# Designing a minibinder against a probable octanoyltransferase

A helical phenylalanine, with another immediately after it in the chain, marks this site on the target, a probable octanoyltransferase. The aromatic pair offers a hydrophobic patch, bordered by loops and by a helix bearing arginine and glutamate.

Target sequence: MENLSTSNLHTDLGRISYADCLDLQMKLVSLRKAGKVGNVLLFLEHYPPVYTIGRKADPKNFNGVEVVKTDRGGDVTYHSPGQLVSYIIFNTEKDGKRDVRKFVHSVEGVIMDTLRFFGYESYVGEEPGIWIRNPDRKVASIGMAIDGNISYHGFALNLTREPIEGFTAVNPCGLDPAVMGYVPLERSAVIREIVRNFADRFGPFNELSRRELMEAATTLS

Starting binder, 84 residues: MKELDDEFRALVSEGFKKSNELMARAESTGDKKLAATTDRITATKSADLAEMFKIYEAGDKKAAREIVEKHKKLLKEVNALLAQ

A model of the two together, with the target as the first chain:
């Protein structure tokens, strides 16, 4: 068994409900605070589909849909199969509040470097998230929270058309749903590139299976 | 395998850039055949990339070189279309 307290980890959870994944995130935050695990990078897609709202939610933007209230940053968003969700359970402490800002910029950089590898020009939009050019479309939503010095939540990157259809029922940050887009890329290739780009910034990550991660989270709790 | 990985990554990234250029042209001109051809090329490259990661982890240099050669052919096809 590896010493998990000194290892950065990444795990592809596959398909998981929002509620079950939130429970897992809270366990991992507690374990990270206690120094029992290193930084953890999760990849998943949510099923059943779900609308969530964050701390800056505007009711006008999600009238007529059932939502789950969350403590992440941002407004309304949507998760469904075909969307790659990554949750980031990292210690952000190093040099105080400046490390938090640097941390957020690092996450944005990871997404943009990943998209650049796949040939897309991208930028951080005035509305939160990552946009690609030609035509300009929002392909990733970012919303995080911090408990103590440990981050949780993360980002969602649209890989297929399916999540775009769900966005037609809401107006995230007041945006017309027609601006939502996707990058038609193979999921495992995108994950590998994201992990490489995180590793460039945070050091290497060891892969743990879903089963191994769930067992470790239970045992170390 | 690092040198082959760097060569393959550069080739793949260049190919995606060129394919994105082709798709922008197809959309601006309404060329449905070009759009379909570009989609096929992108899907092939994406699927091959997933297989290449497995091959690199296995250390199979011969199989890795074969996929590199396949991507060189795809890049030539894309460049020929861009030259039209």
């Amino acid at each position: 068994m590896e010493n998990l307290s000194t290892s950065n980890l990444h795990t592809d959870l596959g398909r998981i409900s929002y509620a079950d994944c939130l429970d897992l995130q809270m366990k991992l935050v507690s374990l990270r605070k206690a120094g029992k695990v290193g930084n953890v990078l999760l990849f998943l897609e949510h099923y059943p589909p779900v609308y969530t709202i964050g701390r800056k939610a505007d009711p006008k933007n999600f009238n007529g849909v059932e939502v789950v209230k969350t403590d992440r940053g941002g407004d309304v968003t949507y998760h469904s199969p075909g969307q790659l969700v990554s949750y980031i359970i990292f210690n952000t402490e190093k040099d105080g509040k400046r490390d938090v800002r640097k941390f957020v910029h690092s996450v944005e950089g990871v997404i943009m470097d990943t998209l650049r590898f796949f040939g897309y020009e991208s930028y951080v939009g005035e509305e939160p998230g990552i946009w690609i050019r030609n035509p300009d479309r929002k392909v990733a939503s970012i919303g995080m929270a911090i408990d103590g010095n440990i981050s949780y939540h993360g980002f969602a990157l649209n890989l297929t058309r399916e999540p775009i259809e769900g966005f037609t029922a809401v107006n995230p940050c007041g945006l017309d749903p027609a601006v939502m887009g996707y990058v038609p890329l193979e999921r495992s290739a995108v994950i590998r590139e994201i992990v490489r780009n995180f590793a460039d910034r945070f050091g290497p990550f060891n892969e743990l299976s879903r089963r191994e991660l769930m067992e470790a989270a239970t045992t170390l709790s | 395998m690092k040198e082959l990985d760097d060569e393959f990554r550069a080739l793949v990234s260049e190919g995606f850039k060129k394919s994105n250029e082709l798709m922008a042209r197809a959309e601006s001109t309404g060329d449905k055949k070009l759009a379909a051809t570009t989609d096929r090329i992108t899907a092939t490259k994406s699927a091959d990339l997933a297989e290449m990661f497995k091959i690199y982890e296995a250390g199979d240099k011969k199989a890795a070189r074969e996929i590199v050669e396949k991507h060189k052919k795809l890049l030539k096809e894309v460049n020929a279309l861009l030259a039209q």

The pair is target Phe117 and Phe118. From the binder's first helix, Arg9, Val12, Ser13, Phe16 and Asn20 lie along it, while Asp5 and Arg9 reach the target's charged helix. The binder's second helix adds Ser46, Leu49 and Phe53.

All structures and effects described here come from computation, and none has been measured in an experiment. Each step makes changes to the parent sequence, meaning the best binder design up to that point.

## Step 1: Arg9→Phe + Phe53→Ala

Arg9→Phe + Phe53→Ala is predicted to impair binding severely. In the parent sequence, Arg9 lies against target Phe117 and Arg196 and forms a salt bridge with Glu193, while binder Phe53 rests on target Arg192. The variant cannot be placed reliably, so its contacts are unknown, and the loss cannot be divided between the changes. Neither is kept.

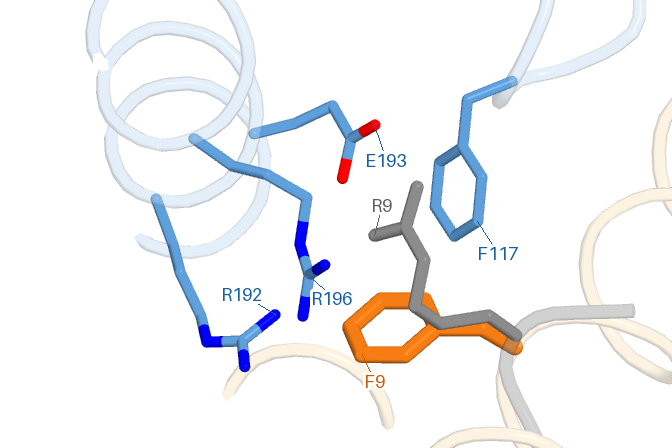
Arg9→Phe, with the variant overlaid on the parent's pose, showing the old side chain in gray, the new one in orange and target Phe117, Arg192, Glu193 and Arg196 in blue. Throughout, dashed lines are the polar contacts of just the one model drawn; some don't hold up in repeat predictions, and the text doesn't count them.

## Step 2: Arg9→Leu

With Arg9→Leu alone, predicted affinity is far lower, and the change is dropped. Again no dependable binding arrangement emerges. Arginine combines a hydrocarbon stem, able to lie on target Phe117, with a positive tip that pairs with Glu193. Leucine supplies only hydrocarbon, which suggests that hydrophobicity is not enough here.

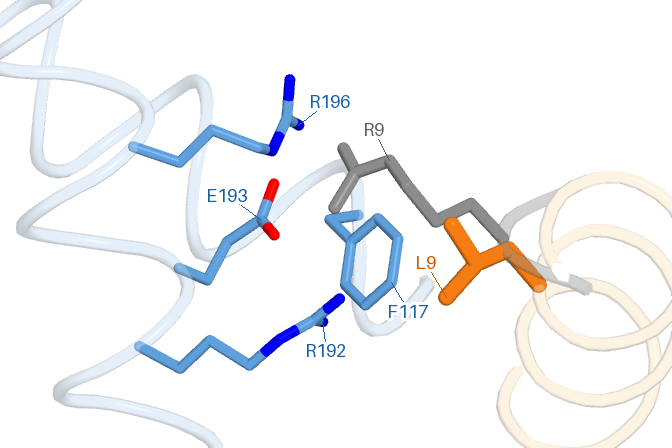
Arg9→Leu beside target Phe117, Arg192, Glu193 and Arg196.

## Step 3: Ser13→Ile + Asn20→Glu

The Ser13→Ile + Asn20→Glu variant is expected to be a much weaker binder, so the starting design remains the parent sequence. Both original residues hydrogen-bond to the target's backbone, Ser13 at Phe117 and Asn20 at Phe118 and Gly119. Isoleucine has no hydroxyl, and charged glutamate lacks asparagine's hydrogen-bond donor. Losing those bonds is a plausible cause, but the variant's position is too uncertain to confirm it.

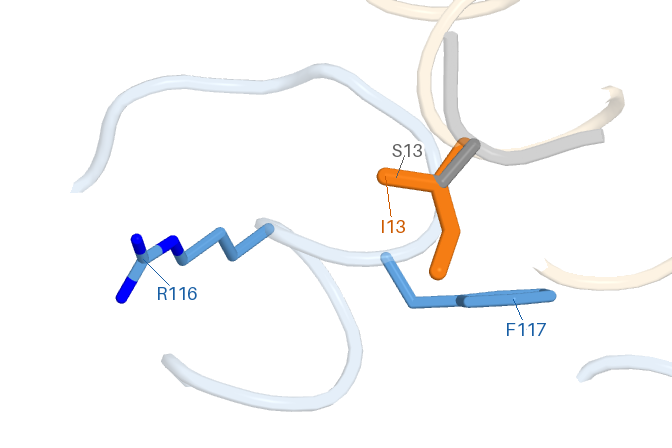
Ser13→Ile near target Arg116 and Phe117, with the variant overlaid on the parent's pose.

## Step 4: Ala50→Glu

Ala50→Glu is predicted to improve binding greatly and enters the parent sequence. On the binder's second helix, alanine only grazes target Glu186 and Ser188, whereas glutamate extends far enough to lie against Arg192. A negative side chain suits an arginine neighbour, but the contact seen at this step is packing, so the benefit may come from added size more than from charge.

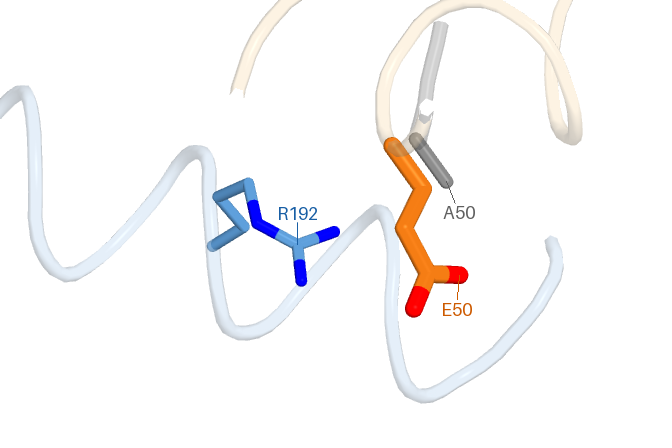
Ala50→Glu and target Arg192, with the old binder overlaid on the new pose.

## Step 5: Val12→Trp

After Val12→Trp, predicted affinity is much lower, and valine stays. Val12 lightly touches target Phe117, while tryptophan finds no lasting contact and the binder shifts. Binder Asn20 now meets target Tyr120, and binder Glu57 pairs with target Arg192, without making up the loss. The large indole probably does not fit the original arrangement.

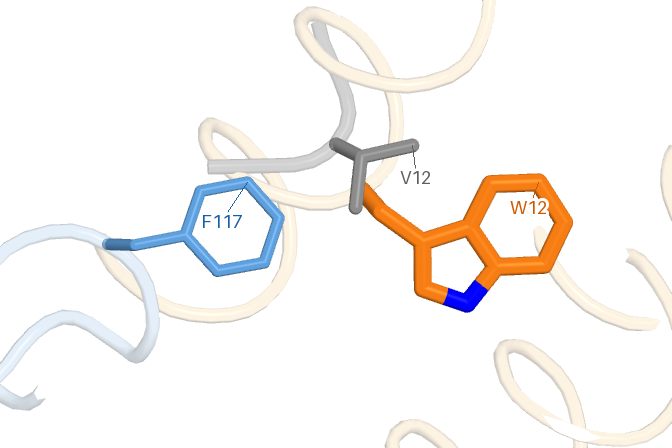
Val12→Trp next to target Phe117.

## Step 6: Asp5→Glu + Ile67→Leu

Asp5→Glu + Ile67→Leu is expected to give a stronger binder, and both changes carry forward. In the parent sequence, Asp5 now only just reaches target Arg196; glutamate, a methylene longer, forms a salt bridge with it. Binder Asn20 also gains packing against target Tyr120. Position 67, on the third helix, has no persistent target contact with either side chain. Glu5 is thus the likelier contributor, though it is not tested alone.

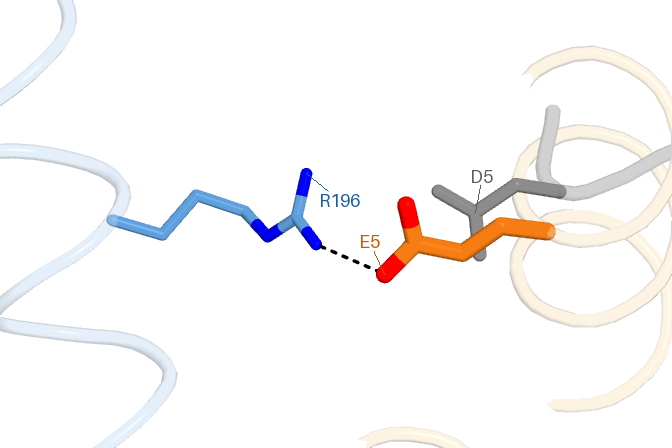
Asp5→Glu next to target Arg196.

## Step 7: Ser46→Phe + Ala80→Glu

For Ser46→Phe + Ala80→Glu, predicted affinity is higher, and the pair joins the parent sequence. Ser46 rests only on target Glu186, but the phenyl ring spreads across Phe118, Leu185, Glu186 and Ala189. Covering this largely nonpolar surface plausibly explains the gain, even though binder Asn20 loses its packing on target Tyr120. Position 80, on the third helix, makes no steady contact before or after, but its share cannot be separated.

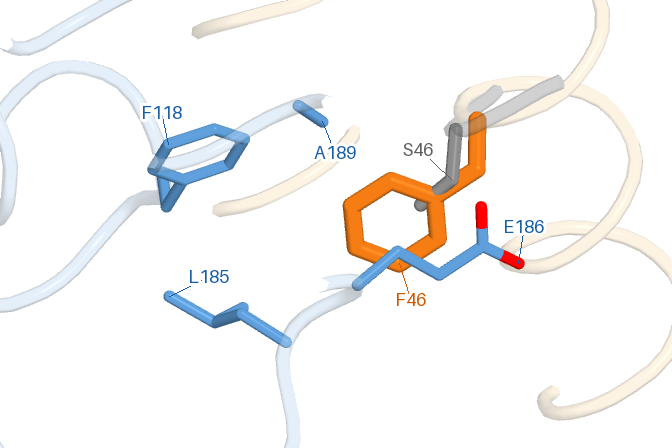
Ser46→Phe among target Phe118, Leu185, Glu186 and Ala189.

## Step 8: Met52→Phe + Phe53→Glu

Met52→Phe + Phe53→Glu leaves predicted affinity about the same and is not adopted. Neither residue at position 52 engages the target consistently, and Glu53 lies against target Arg192 as phenylalanine does. The salt bridge that binder Glu50 now makes with Arg192 in the parent sequence disappears, while binder Asn20 regains target Tyr120. An aromatic ring seems optional at position 53.

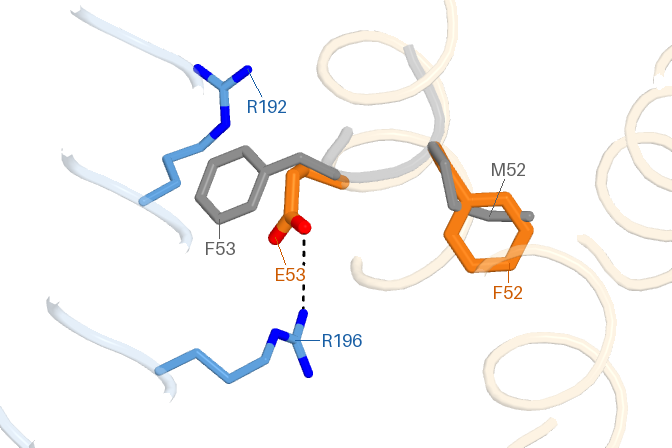
Met52→Phe + Phe53→Glu with target Arg192 and Arg196.

## Step 9: Arg9→Thr + Phe53→Tyr

Arg9→Thr + Phe53→Tyr is predicted to impair binding sharply, so the parent sequence stands. Threonine still touches target Phe117 but gives up the salt bridge to Glu193 and the packing against Arg196. Tyr53 preserves the contact with target Arg192, and binder Phe16 gains one with Phe117. Together with step 2, this points to the missing arginine as the main cost.

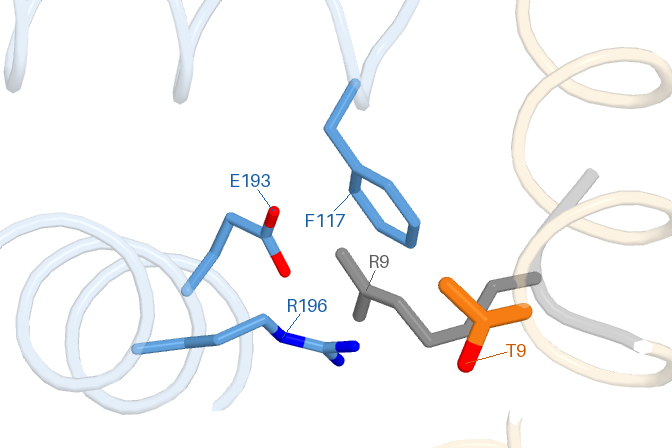
Arg9→Thr with target Phe117, Glu193 and Arg196.

## Step 10: Glu5→Arg + Phe46→His

The design with Glu5→Arg + Phe46→His is expected to be a weaker binder and is set aside. Arg5 replaces a salt bridge to target Arg196 with a nearby like charge. His46 keeps target Phe118, Leu185 and Glu186 but loses Ala189. Repulsion and a smaller, more polar ring could each contribute, and a new hydrogen bond from binder Glu50 to target Ser188 does not compensate.

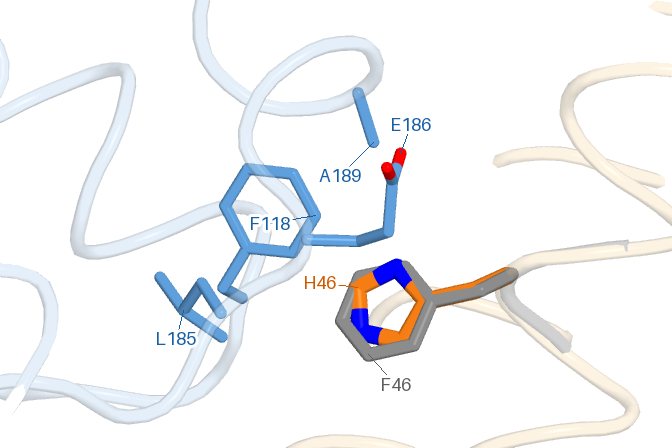
Phe46→His among target Phe118, Leu185, Glu186 and Ala189.

## Step 11: Arg9→Trp + Phe53→Asp

With Arg9→Trp + Phe53→Asp, predicted affinity is far lower, and neither change is retained. Tryptophan covers target Phe117 and Arg196 but cannot form the salt bridge to Glu193. Asp53 pairs with target Arg192, while binder Glu50 and Glu5 lose their bridges to Arg192 and Arg196 respectively. Bulk apparently cannot stand in for charge at position 9, although the rearranged ion pairs may also matter.

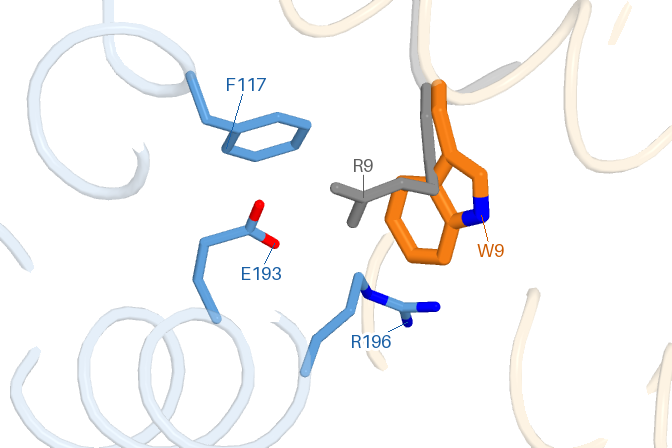
Arg9→Trp beside target Phe117, Glu193 and Arg196.

## Step 12: Phe16→Asn + Phe46→Leu

Phe16→Asn + Phe46→Leu is predicted to impair binding greatly and is discarded. Asn16 still meets target Phe118 and adds a hydrogen bond to the backbone of Phe117, a residue that binder Val12 now also contacts. Leu46 retains only target Glu186, leaving Phe118, Leu185 and Ala189. The new contacts seem a poor exchange for the nonpolar cover that the rings provide.

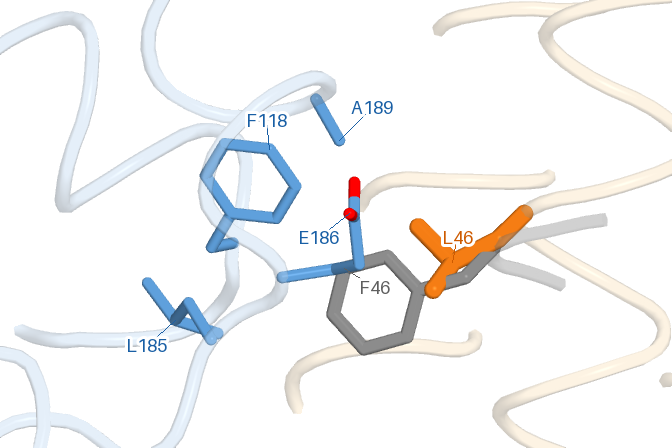
Phe46→Leu with target Phe118, Leu185, Glu186 and Ala189.

## Step 13: Glu5→Gln + Phe53→Trp

The Glu5→Gln + Phe53→Trp variant is expected to bind about as well as the parent sequence, which is kept. Glutamine merely brushes target Arg196 in place of the salt bridge, and tryptophan takes over the packing against Arg192. Either that bridge is worth little, or the larger ring offsets its loss.

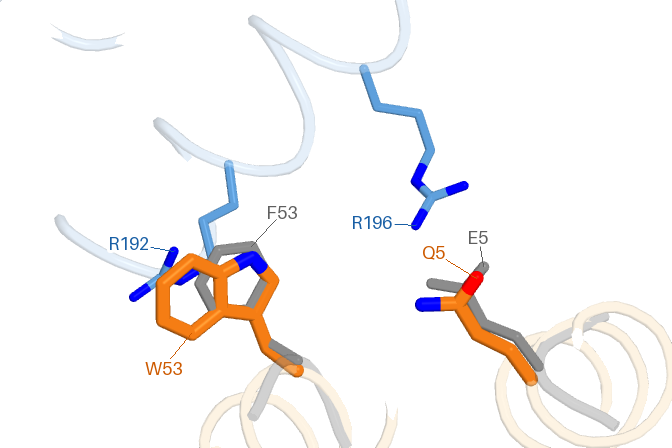
Glu5→Gln + Phe53→Trp with target Arg192 and Arg196.

## Step 14: Glu5→Asp + Phe16→Pro

Glu5→Asp + Phe16→Pro is expected to make a far weaker binder and goes no further. The parent's Glu5 pairs with target Arg196 and its Phe16 rests on Phe118, but the variant has no trustworthy placement for comparison. Proline removes both the aromatic ring and a backbone hydrogen-bond donor within the first helix. It is the likelier cause, since earlier parent sequences accommodate Asp5.

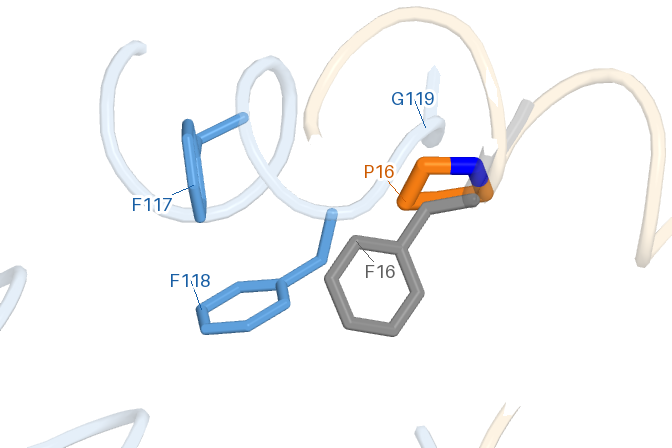
Phe16→Pro near target Phe117, Phe118 and Gly119, with the variant overlaid on the parent's pose.

## Step 15: Phe16→Tyr + Leu49→Gln

For Phe16→Tyr + Leu49→Gln, predicted affinity is much lower, leaving the parent sequence unchanged. Tyrosine stays on target Phe118, but glutamine only skims Phe117 and Ala189, where leucine sits against Phe117. Binder Phe46 also loses target Phe118 and Leu185, and binder Lys2 approaches the like-charged Arg196, although Val12 gains contact with target Phe117. Added polarity at either position may unsettle the hydrophobic cluster.

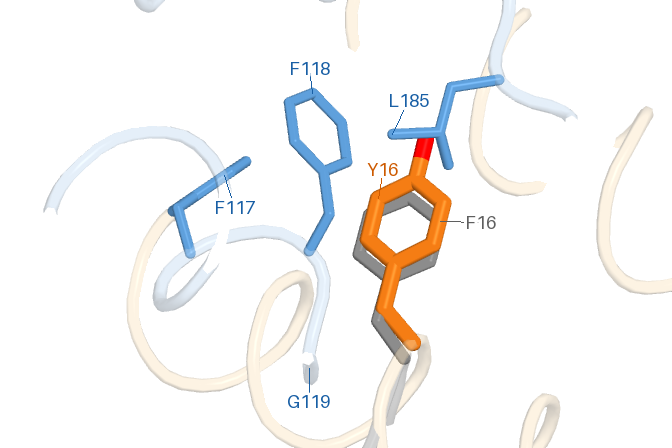
Phe16→Tyr with target Phe117, Phe118, Gly119 and Leu185.

## Step 16: Phe16→Ile + Lys17→Thr

Phe16→Ile + Lys17→Thr is predicted to impair binding severely and is not carried forward. Position 16 still rests on target Phe118 and position 17 still grazes Gly119, so the contacts do not explain the result. One possibility is that adjacent β-branched residues, which tend to suit helices less well, strain this part of the binder.

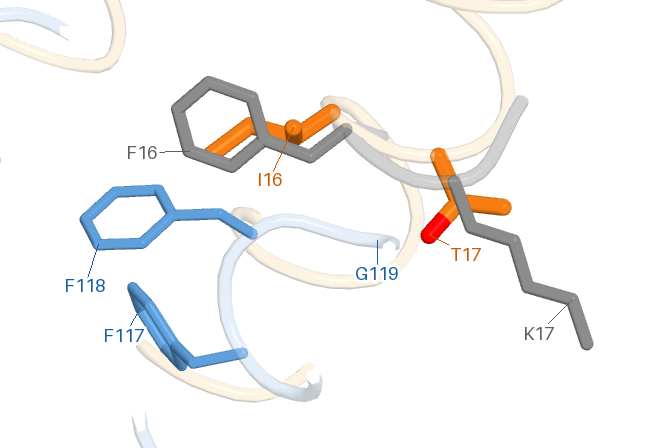
Phe16→Ile + Lys17→Thr beside target Phe117, Phe118 and Gly119.

## Step 17: Arg9→Phe + Phe46→His

With Arg9→Phe + Phe46→His, the design is expected to be a much weaker binder, and both changes are dropped. They remove the charge that pairs with target Glu193 and put a more polar ring where Phe46 covers target Phe118 and Leu185. No reliable complex results, as in step 1, which suggests that phenylalanine at position 9 accounts for much of the loss.

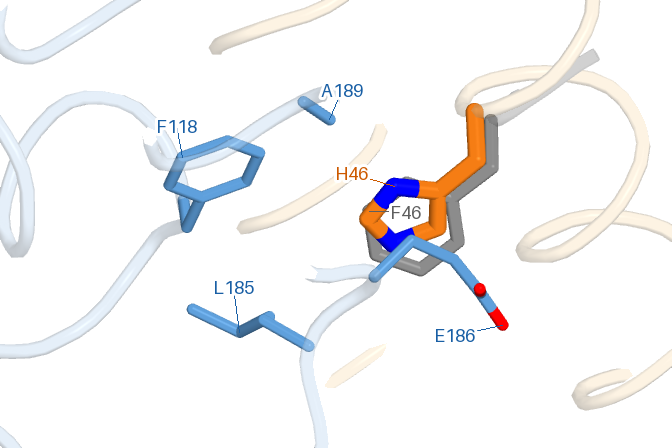
Phe46→His with target Phe118, Leu185, Glu186 and Ala189.

## Step 18: Glu50→Ile

After Glu50→Ile, predicted affinity is essentially unchanged, and glutamate stays. Isoleucine gives up the salt bridge to target Arg192 and makes only glancing contact with Ser188. The bridge therefore appears dispensable in this background. A side chain larger than alanine may be what counts, though the contacts do not show why isoleucine serves equally well.

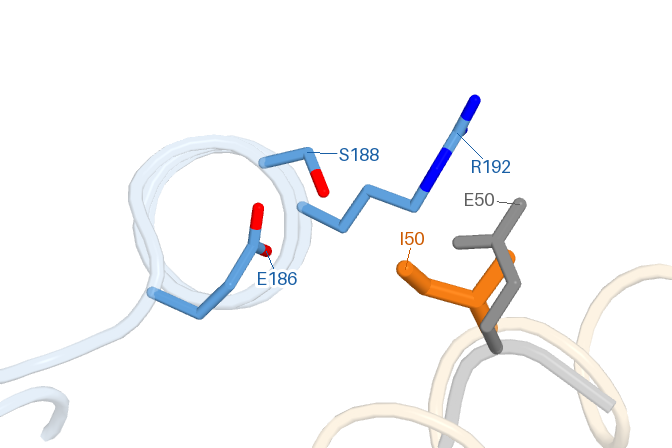
Glu50→Ile near target Glu186, Ser188 and Arg192.

## The final design: Asp5→Glu + Ser46→Phe + Ala50→Glu + Ile67→Leu + Ala80→Glu

The best design overall is the one reached in step 7. Its interface is modelled with confidence, and it is expected to be a much stronger binder than the starting design.

Final sequence: MKELEDEFRALVSEGFKKSNELMARAESTGDKKLAATTDRITATKFADLEEMFKIYEAGDKKAARELVEKHKKLLKEVNELLAQ

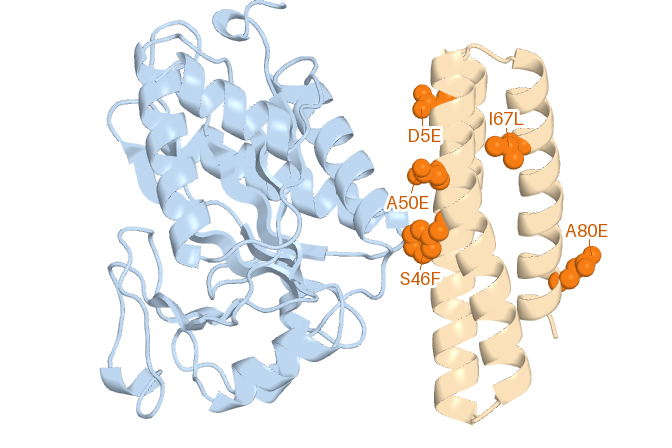
The final complex, with the target in pale blue, the binder in pale orange and the side chains that differ from the start as orange spheres.

## What this target wants from a binder

The predictions favor hydrophobic cover over target Phe117, Phe118, Leu185 and Ala189, supplied by binder Phe16, Phe46 and Leu49. Alongside it, they favor the small polar Ser13 and Asn20, which hydrogen-bond to the target's backbone. These preferences all rest on paired changes, so each residue's share is inferred.

The clearest preference is for arginine at binder position 9, where it both lies on target Phe117 and pairs with Glu193. Every variant lacking it has far lower predicted affinity. Positions facing target Arg192 and Arg196 look more tolerant. Binder position 50 does much better with glutamate than alanine but also accepts isoleucine. In the combinations tried, position 53 accepts phenylalanine, tryptophan or glutamate, and position 5 glutamate or glutamine.

The predictions argue against replacing Arg9 or Phe16 and against a residue as bulky as tryptophan at position 12. Less directly, they disfavor a smaller side chain at position 46, a polar one at position 49, and a positive charge at position 5 opposite target Arg196.